Interviewer: How does a small helical binder cover a greasy patch of helix and strand while accommodating the charged groups around it? That is the problem posed by this site on a DUF3024 domain-containing protein from Rhodocyclus tenuis.

The target sequence is: MSAAHLQQPRALIDSAAPDATRQTSIAAATKLITSLLNAVVWLISQRFSVISFHGSRDIGGDKIVIVVAPSPRLHVVFKDDCAWRQRRQDGALTIYTWFADRFGVRIEWEEVTCL

The starting minibinder, 83 residues long, is: NEEFSINVYAERLNEKADEYEEKHGLSKEEKFEAYLEIVEEVKEILKPAVEKFFDGLSAESAQELLDIAEEELKKKLEEELNQ

Predicted complex (target, then binder):
Amino acid sequence: MSAAHLQQPRALIDSAAPDATRQTSIAAATKLITSLLNAVVWLISQRFSVISFHGSRDIGGDKIVIVVAPSPRLHVVFKDDCAWRQRRQDGALTIYTWFADRFGVRIEWEEVTCL
Amino acid sequence: NEEFSINVYAERLNEKADEYEEKHGLSKEEKFEAYLEIVEEVKEILKPAVEKFFDGLSAESAQELLDIAEEELKKKLEEELNQ
């Protein structure tokens, strides 16, 4: 699996001049930061454990990925709005990476199965 | 490729929320204030990560953007409180 989606969005930060390009970059940064704050506060208010976050240059432009600890309640909260995107083997363990998109961010967690 | 862990702060915030919920007679305003304390702590935790995530963003600019995001969140919470 490629690590390309781990890169930070740099174009949003380099805008220093007061013109339309700079105002567009500031608006994009504001939207991402608002999305991040809303998502983290919501996750904590729902008693989920937020582990970390990172940037991704995924489909649809720059996106924040928030990593949370696994919990069965994630499936209750997200229901059909979550899916897995990656499966890997680590010895006898099968590790699924699940995700749900909300607040303009991606929320991810890993679920481990035996057998 | 920068990760920022907030798990230890989440435990502190959950303990604070539990304390407020255990107290009998918390008004809507008291619960709202407890939630705003969570928002403020999350904002402070996120500030250094925002500075790094948006390379070249000054500390003052990161603070301003987080303050704007917090204000938008407060407005939504106030609307829900008044329903």

Designer: Burying hydrocarbon is favorable when shapes match, whereas burying a charge without a partner is costly. Every structure and binding outcome here comes from computation, not measurement.

Interviewer: Would a design with F4K, S5D and I6E outcompete the starting binder?

Designer: Plausibly not; they are predicted to be evenly matched. In the binder's first helix, Phe4 lies against target Phe53, Ser5 grazes target Ile51, and Ile6 meets target Val50 and makes a backbone hydrogen bond to Ile51. The charged replacements keep none of this, though new contacts in a shifted pose may compensate. The starting binder remains the current lead.

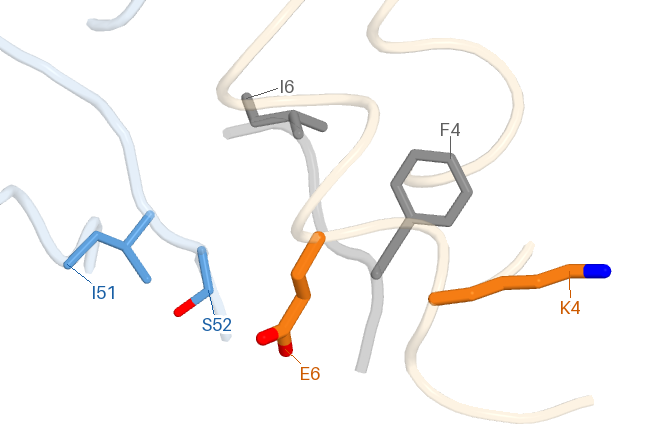
I6E and F4K near target Ile51 and Ser52, with the old binder overlaid on the new pose, old side chains gray, new ones orange and target residues blue. Only one of the repeated predictions is pictured each time, with dashes for its possible hydrogen bonds; the text counts only contacts that most of the models share.

Interviewer: True or false: G56M with A69L strengthens binding.

Designer: False; predicted binding gets far weaker. The binder's loop residue Gly56 has no steady partner, but its third-helix Ala69 nestles against target Ile33, Thr34 and Leu37. No reliable complex emerges, perhaps because leucine needs too much room, although losing the flexible glycine could also matter.

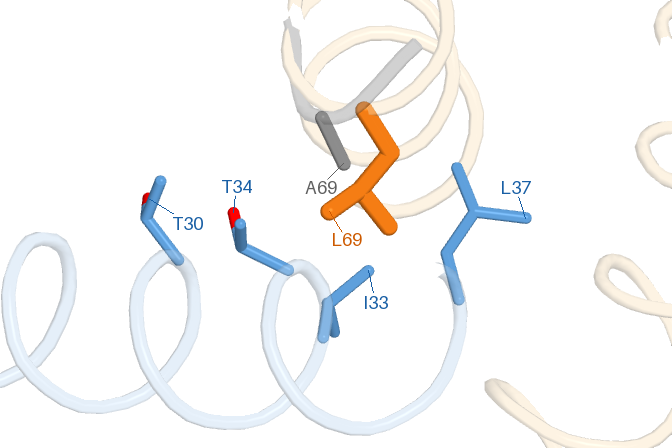
A69L overlaid on the earlier pose, beside target Ile33, Thr34 and Leu37.

Interviewer: If F54L and L66R were the only differences, would binding remain the same?

Designer: No, it is predicted to fall sharply. Binder Phe54, in the second helix, contacts target Ile13, Ala29, Leu32 and Ile33, and binder Leu66, in the third, shares Ile33. The variant cannot be placed confidently. Removing a ring and adding a charge probably suits this oily patch poorly.

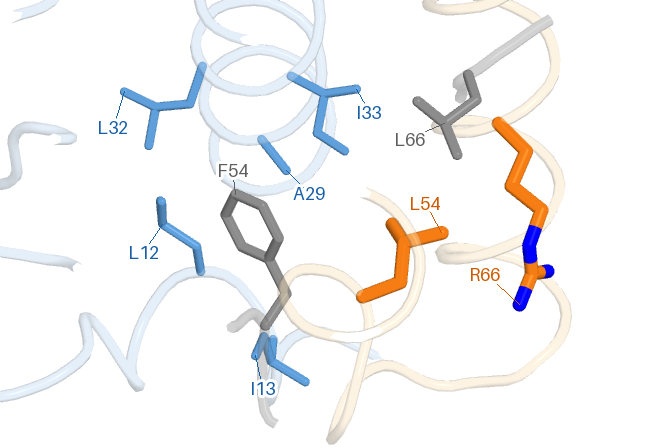
F54L and L66R overlaid on the earlier pose, near target Ala29, Leu32 and Ile33.

Interviewer: Would F53R, E72D and L73F together beat the current lead?

Designer: No, that design is expected to lose. Binder Phe53, in the second helix, rests on target Gly55, while third-helix Glu72 grazes target Thr34 and binder Leu73 meets target Val41. The new arrangement is uncertain, so no single mutation takes the blame.

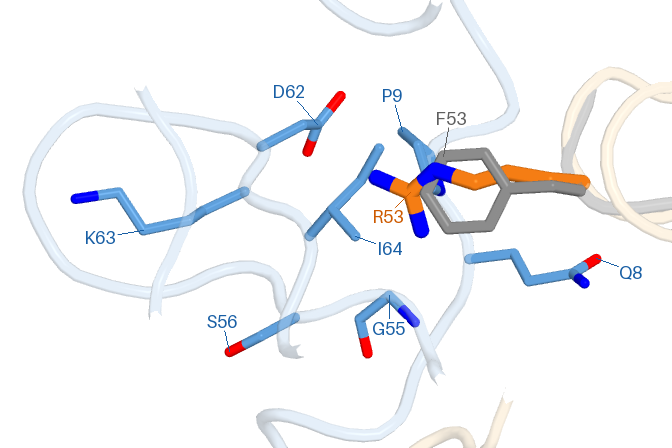
F53R overlaid on the earlier pose, near target Gly55, Asp62 and Ile64.

Interviewer: True or false: combining F4I, Y35Q and F54Y improves binding.

Designer: False; computed binding is essentially unchanged. Binder position 4 loses target Phe53, and second-helix position 35 retains only a glancing touch on target Ser45. Binder Tyr54 gives up some hydrophobic packing but keeps target Ala29 and hydrogen-bonds to Asp62. Gains and losses may cancel.

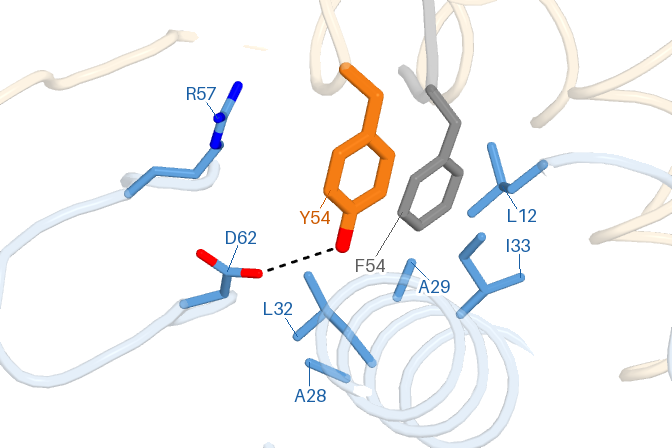
F54Y with target Ala29, Arg57 and Asp62.

Interviewer: Would binding stay the same with S5I, L13F and L46A?

Designer: No, it is predicted to decrease, leaving no dependable pose. Binder Ser5 is peripheral, but first-helix Leu13 touches target Ile44, and second-helix Leu46 spans target Leu36, Leu37 and Phe53. Alanine could leave a cavity there, or the larger ring at 13 could crowd its neighbors.

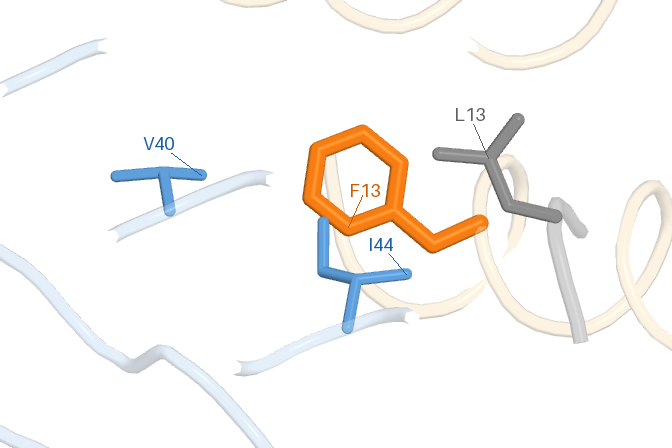
L13F overlaid on the earlier pose, beside target Val40 and Ile44.

Interviewer: Would the F54H and A69E design outcompete the current lead?

Designer: No, it is predicted to lose badly. Both original binder residues lean on target Ile33, and their replacements have no trustworthy placement. Polar histidine and charged glutamate probably gain too little from this hydrophobic surface to repay shedding water.

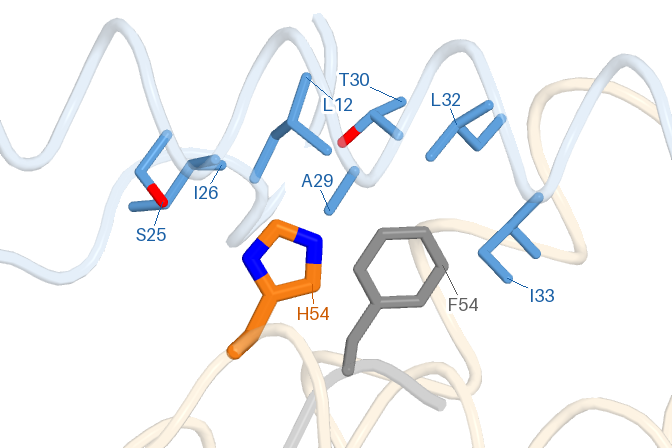
F54H with target Ala29, Leu32 and Ile33.

Interviewer: True or false: F4W with F53M tightens binding.

Designer: False; modelled binding hardly moves. The pose shifts, and binder Trp4 only brushes target His54 and Gly55 instead of resting on Phe53. Binder Met53 trades target Gly55 for Ile64, suggesting that a flexible hydrophobic chain can stand in for the ring.

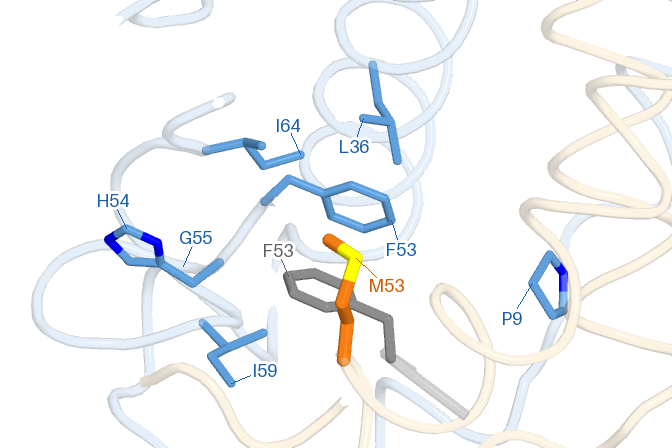
F53M with target Phe53, Gly55 and Ile64.

Interviewer: If only I6E and Y35K differed, would binding remain the same?

Designer: No, it is predicted to increase, and this becomes the current lead. Binder Glu6 loses target Val50 and the backbone bond to Ile51, while binder Lys35 leaves target Ser45. Those losses do not explain a gain, but the shifted pose might: binder Phe4 adds target His54 and Gly55, and binder Leu73 adds target Asn38.

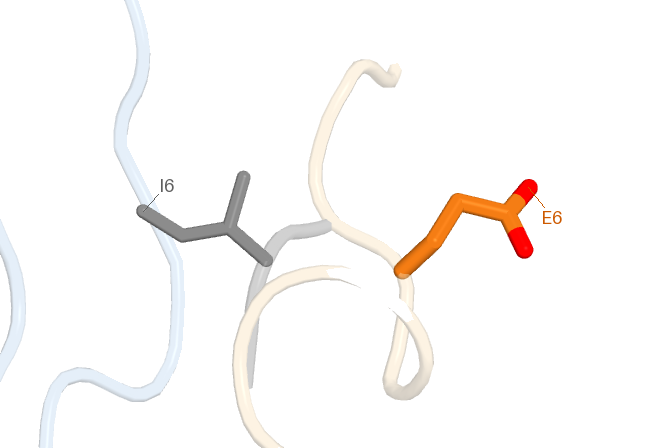
I6E with the old binder overlaid on the new pose and no target residue close enough to draw.

Interviewer: Would adding F4M and A10G outcompete this lead?

Designer: Plausibly not; the predictions put them level. In the binder's first helix, position 4 loosens its hold on target Phe53, His54 and Gly55, and position 10 on target Ile51. Close packing at these positions seems dispensable.

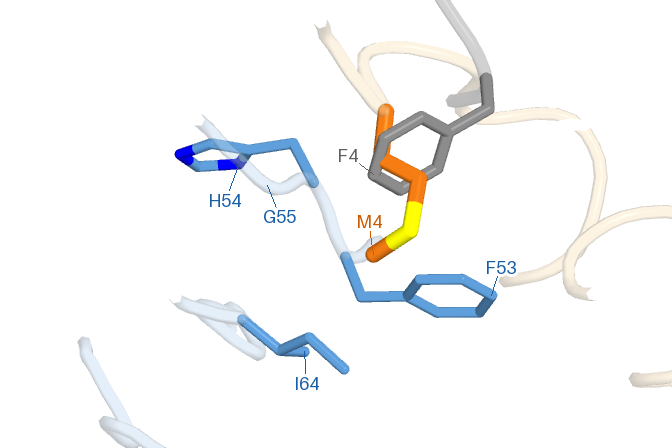
F4M near target Phe53, His54 and Gly55, with the old binder overlaid on the new pose.

Interviewer: True or false: A49V with G56N strengthens binding.

Designer: True, predicted binding improves, and both carry forward. Second-helix Val49 meets target Phe53 as alanine does, possibly filling the space better, while binder position 56 still has no steady partner. Binder Phe53 gains target Asp62 and binder Leu65 gains target Pro9, though binder Lys16 leaves target Ile44. Neither mutation earns the credit alone.

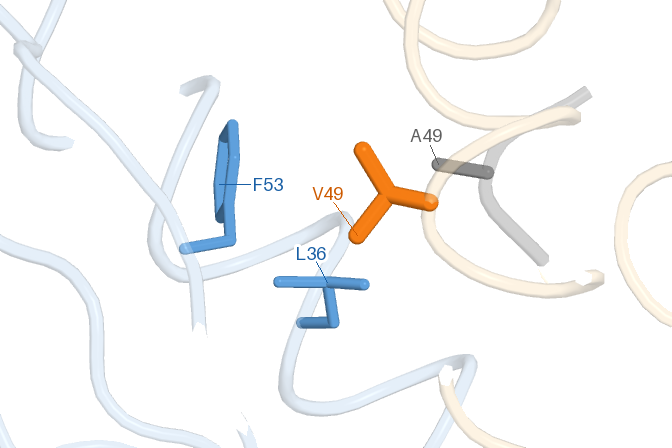
A49V with target Leu36 and Phe53.

Interviewer: Would binding remain the same with A10M and E21D?

Designer: Yes, it is expected to, so the lead stands. In the first helix, binder Met10 turns a graze of target Val50 into packing against Ile44 and Val50. The shorter binder Asp21 keeps the salt bridge to target Arg47, but packing lost there and elsewhere may offset any gain.

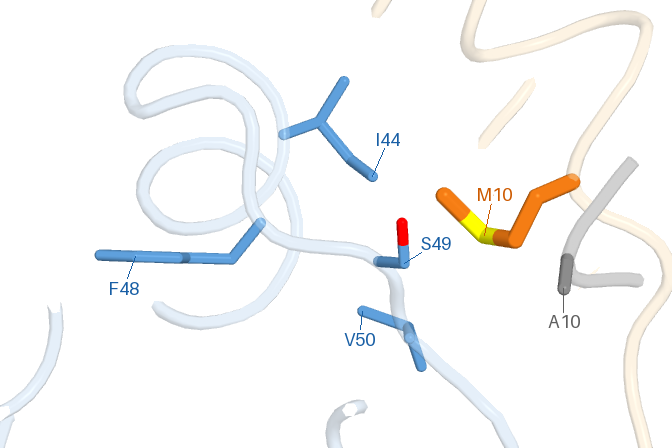
A10M near target Ile44 and Val50, with the old binder overlaid on the new pose.

Interviewer: Would a design with V49L, F53N and L66I win against the current lead?

Designer: No, it is predicted to lose heavily, with no convincing pose. Binder Val49 and Leu66 contact target Phe53 and Ile33 respectively, while binder Phe53 now spans target Leu32, Gly55, Asp62, Lys63 and Ile64. Small, polar asparagine probably cannot replace that broad face, though the other mutations may contribute.

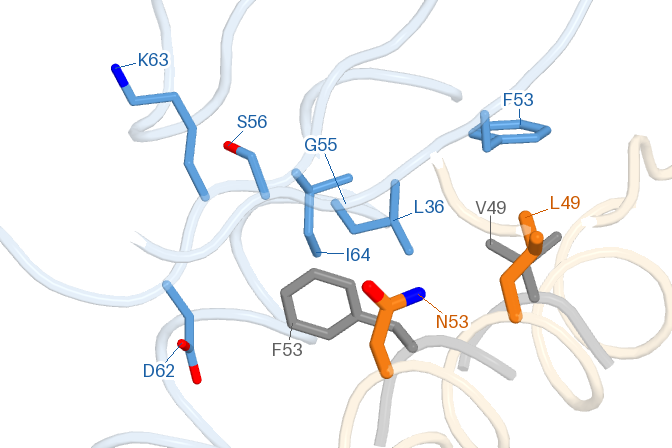
F53N and V49L overlaid on the earlier pose, near target Phe53, Gly55 and Ile64.

Interviewer: True or false: V39W with A69I improves binding.

Designer: False; computed binding is much weaker. Second-helix position 39 slides from target Leu37 and Val41 to Ile33 and Leu37, and binder position 69 swaps target Thr34 for Thr30. Binder Val42 loses target Val40 and Val41. The added bulk seems to push the helices out of register.

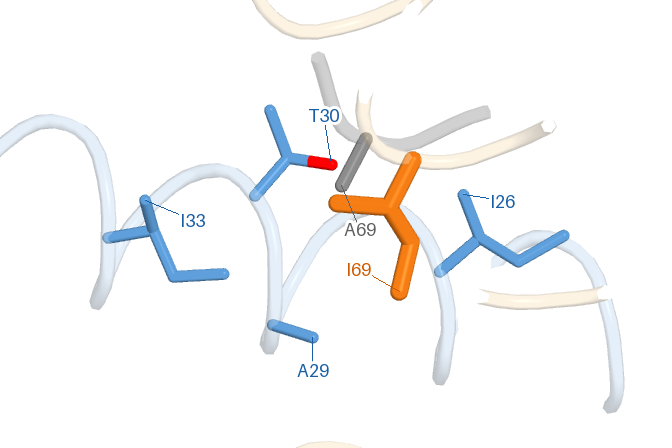
A69I near target Thr30 and Ile33, with the old binder overlaid on the new pose.

Interviewer: If Y9M and A10R were the only changes, would binding hold steady?

Designer: Yes, according to the prediction. Both first-helix positions start with little or no contact. Binder Met9 reaches target Phe53, and binder Arg10 hydrogen-bonds to the backbone of target Ile51. However, the pose shifts and contacts with target Asp62 and Pro9 disappear, perhaps evening things out.

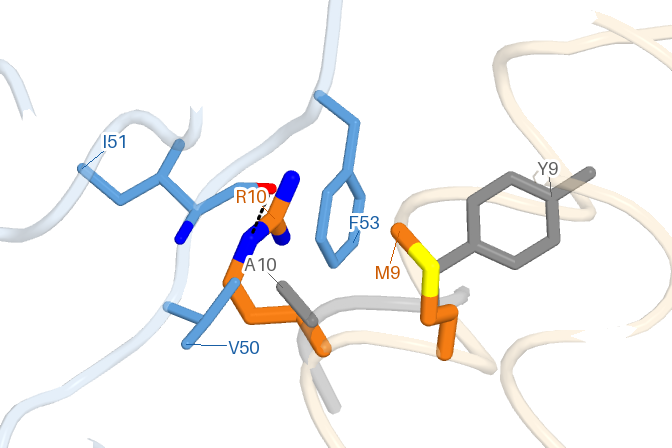
A10R and Y9M with target Val50, Ile51 and Phe53.

Interviewer: Would E6N, Y9L and Y20F outcompete the current lead?

Designer: Plausibly not; modelled binding is comparable. Along the binder's first helix, Asn6 still only skims target Ile51, and Leu9 picks up target Phe53. Binder Phe20 meets target Ser45 as tyrosine does, so that hydroxyl appears unnecessary.

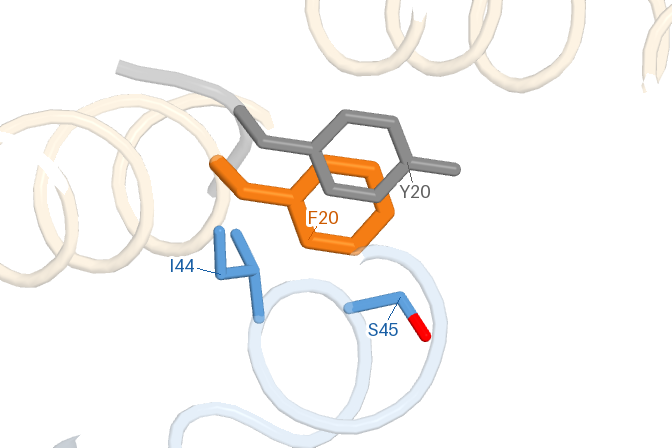
Y20F with target Ile44 and Ser45.

Interviewer: True or false: F53R with E70M strengthens binding.

Designer: False; predicted binding drops steeply, and the pose is unresolved. Third-helix Glu70 merely grazes target Leu37, so suspicion falls on losing the broad packing of binder Phe53. Both designs with arginine there fare poorly, although neither isolates it.

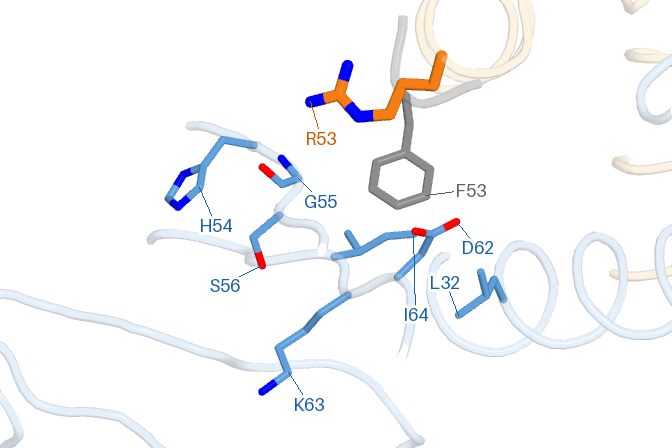
F53R overlaid on the earlier pose, near target Leu32, Asp62 and Ile64.

Interviewer: Would binding be unchanged with A10L, V39I and L73Q?

Designer: Yes, it is computed to stay about the same. Binder Leu10 settles against target Val50 and Ile51, while binder Ile39 keeps target Val41 but loses Leu37. Binder Gln73 also leaves Leu37, yet its amide hydrogen-bonds to target Asn38, which may make polarity tolerable here.

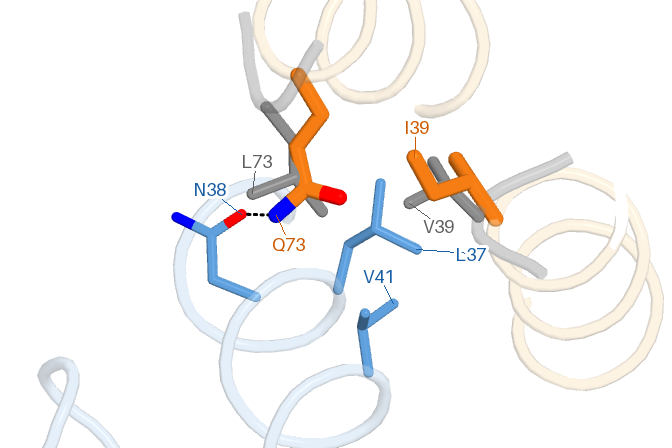
L73Q and V39I with target Leu37, Asn38 and Val41.

Interviewer: Would N7A, A10L and F54Y together outcompete the current lead?

Designer: Yes, that design is predicted to win and becomes the lead. First-helix position 7 has no steady contact before or after, and binder Leu10 firms up the touch on target Val50. Binder Tyr54 keeps target Ala29 and Ile33 and adds Arg57, plausibly suiting a boundary between oily and polar surfaces. A10L and F54Y each appear in neutral designs too, so context probably matters.

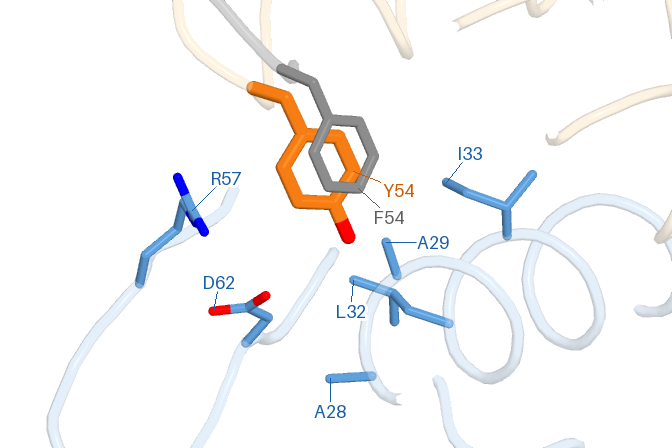
F54Y with target Ala29, Ile33 and Arg57.

Interviewer: Which design is best overall?

Designer: That one, carrying I6E, N7A, A10L, Y35K, A49V, F54Y and G56N. It is predicted to bind far better than the start, with a confidently modelled interface.

Its sequence is: NEEFSEAVYLERLNEKADEYEEKHGLSKEEKFEAKLEIVEEVKEILKPVVEKFYDNLSAESAQELLDIAEEELKKKLEEELNQ

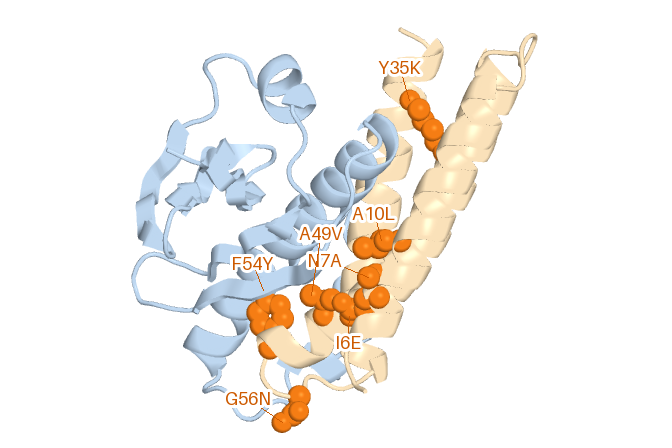
The final complex, with the target pale blue, the binder pale orange and side chains that differ from the start as orange spheres.

Interviewer: So what does this target want from a binder?

Designer: The predictions favor a closely fitted hydrophobic face. Binder Val39, Val42, Leu46, Val50, Leu65, Leu66 and Ala69 cover the target helix around Ile33, Leu37 and Val41, while binder Val49 meets target Phe53. They favor a large nonpolar side chain at binder position 53, and tyrosine or phenylalanine at 54. Along the first helix, binder Leu10 and Leu13 cover target Val50 and Ile44, and binder Asp18 and Glu21 pair with target Arg47.

Binder positions 4, 6, 9 and 10 tolerate variety. The predictions argue against extra bulk at 69, tryptophan at 39, shrinking Leu46, arginine or asparagine at 53, leucine or histidine at 54, and charge at 66 or 69. Because these mutations come in groups, each preference remains an inference.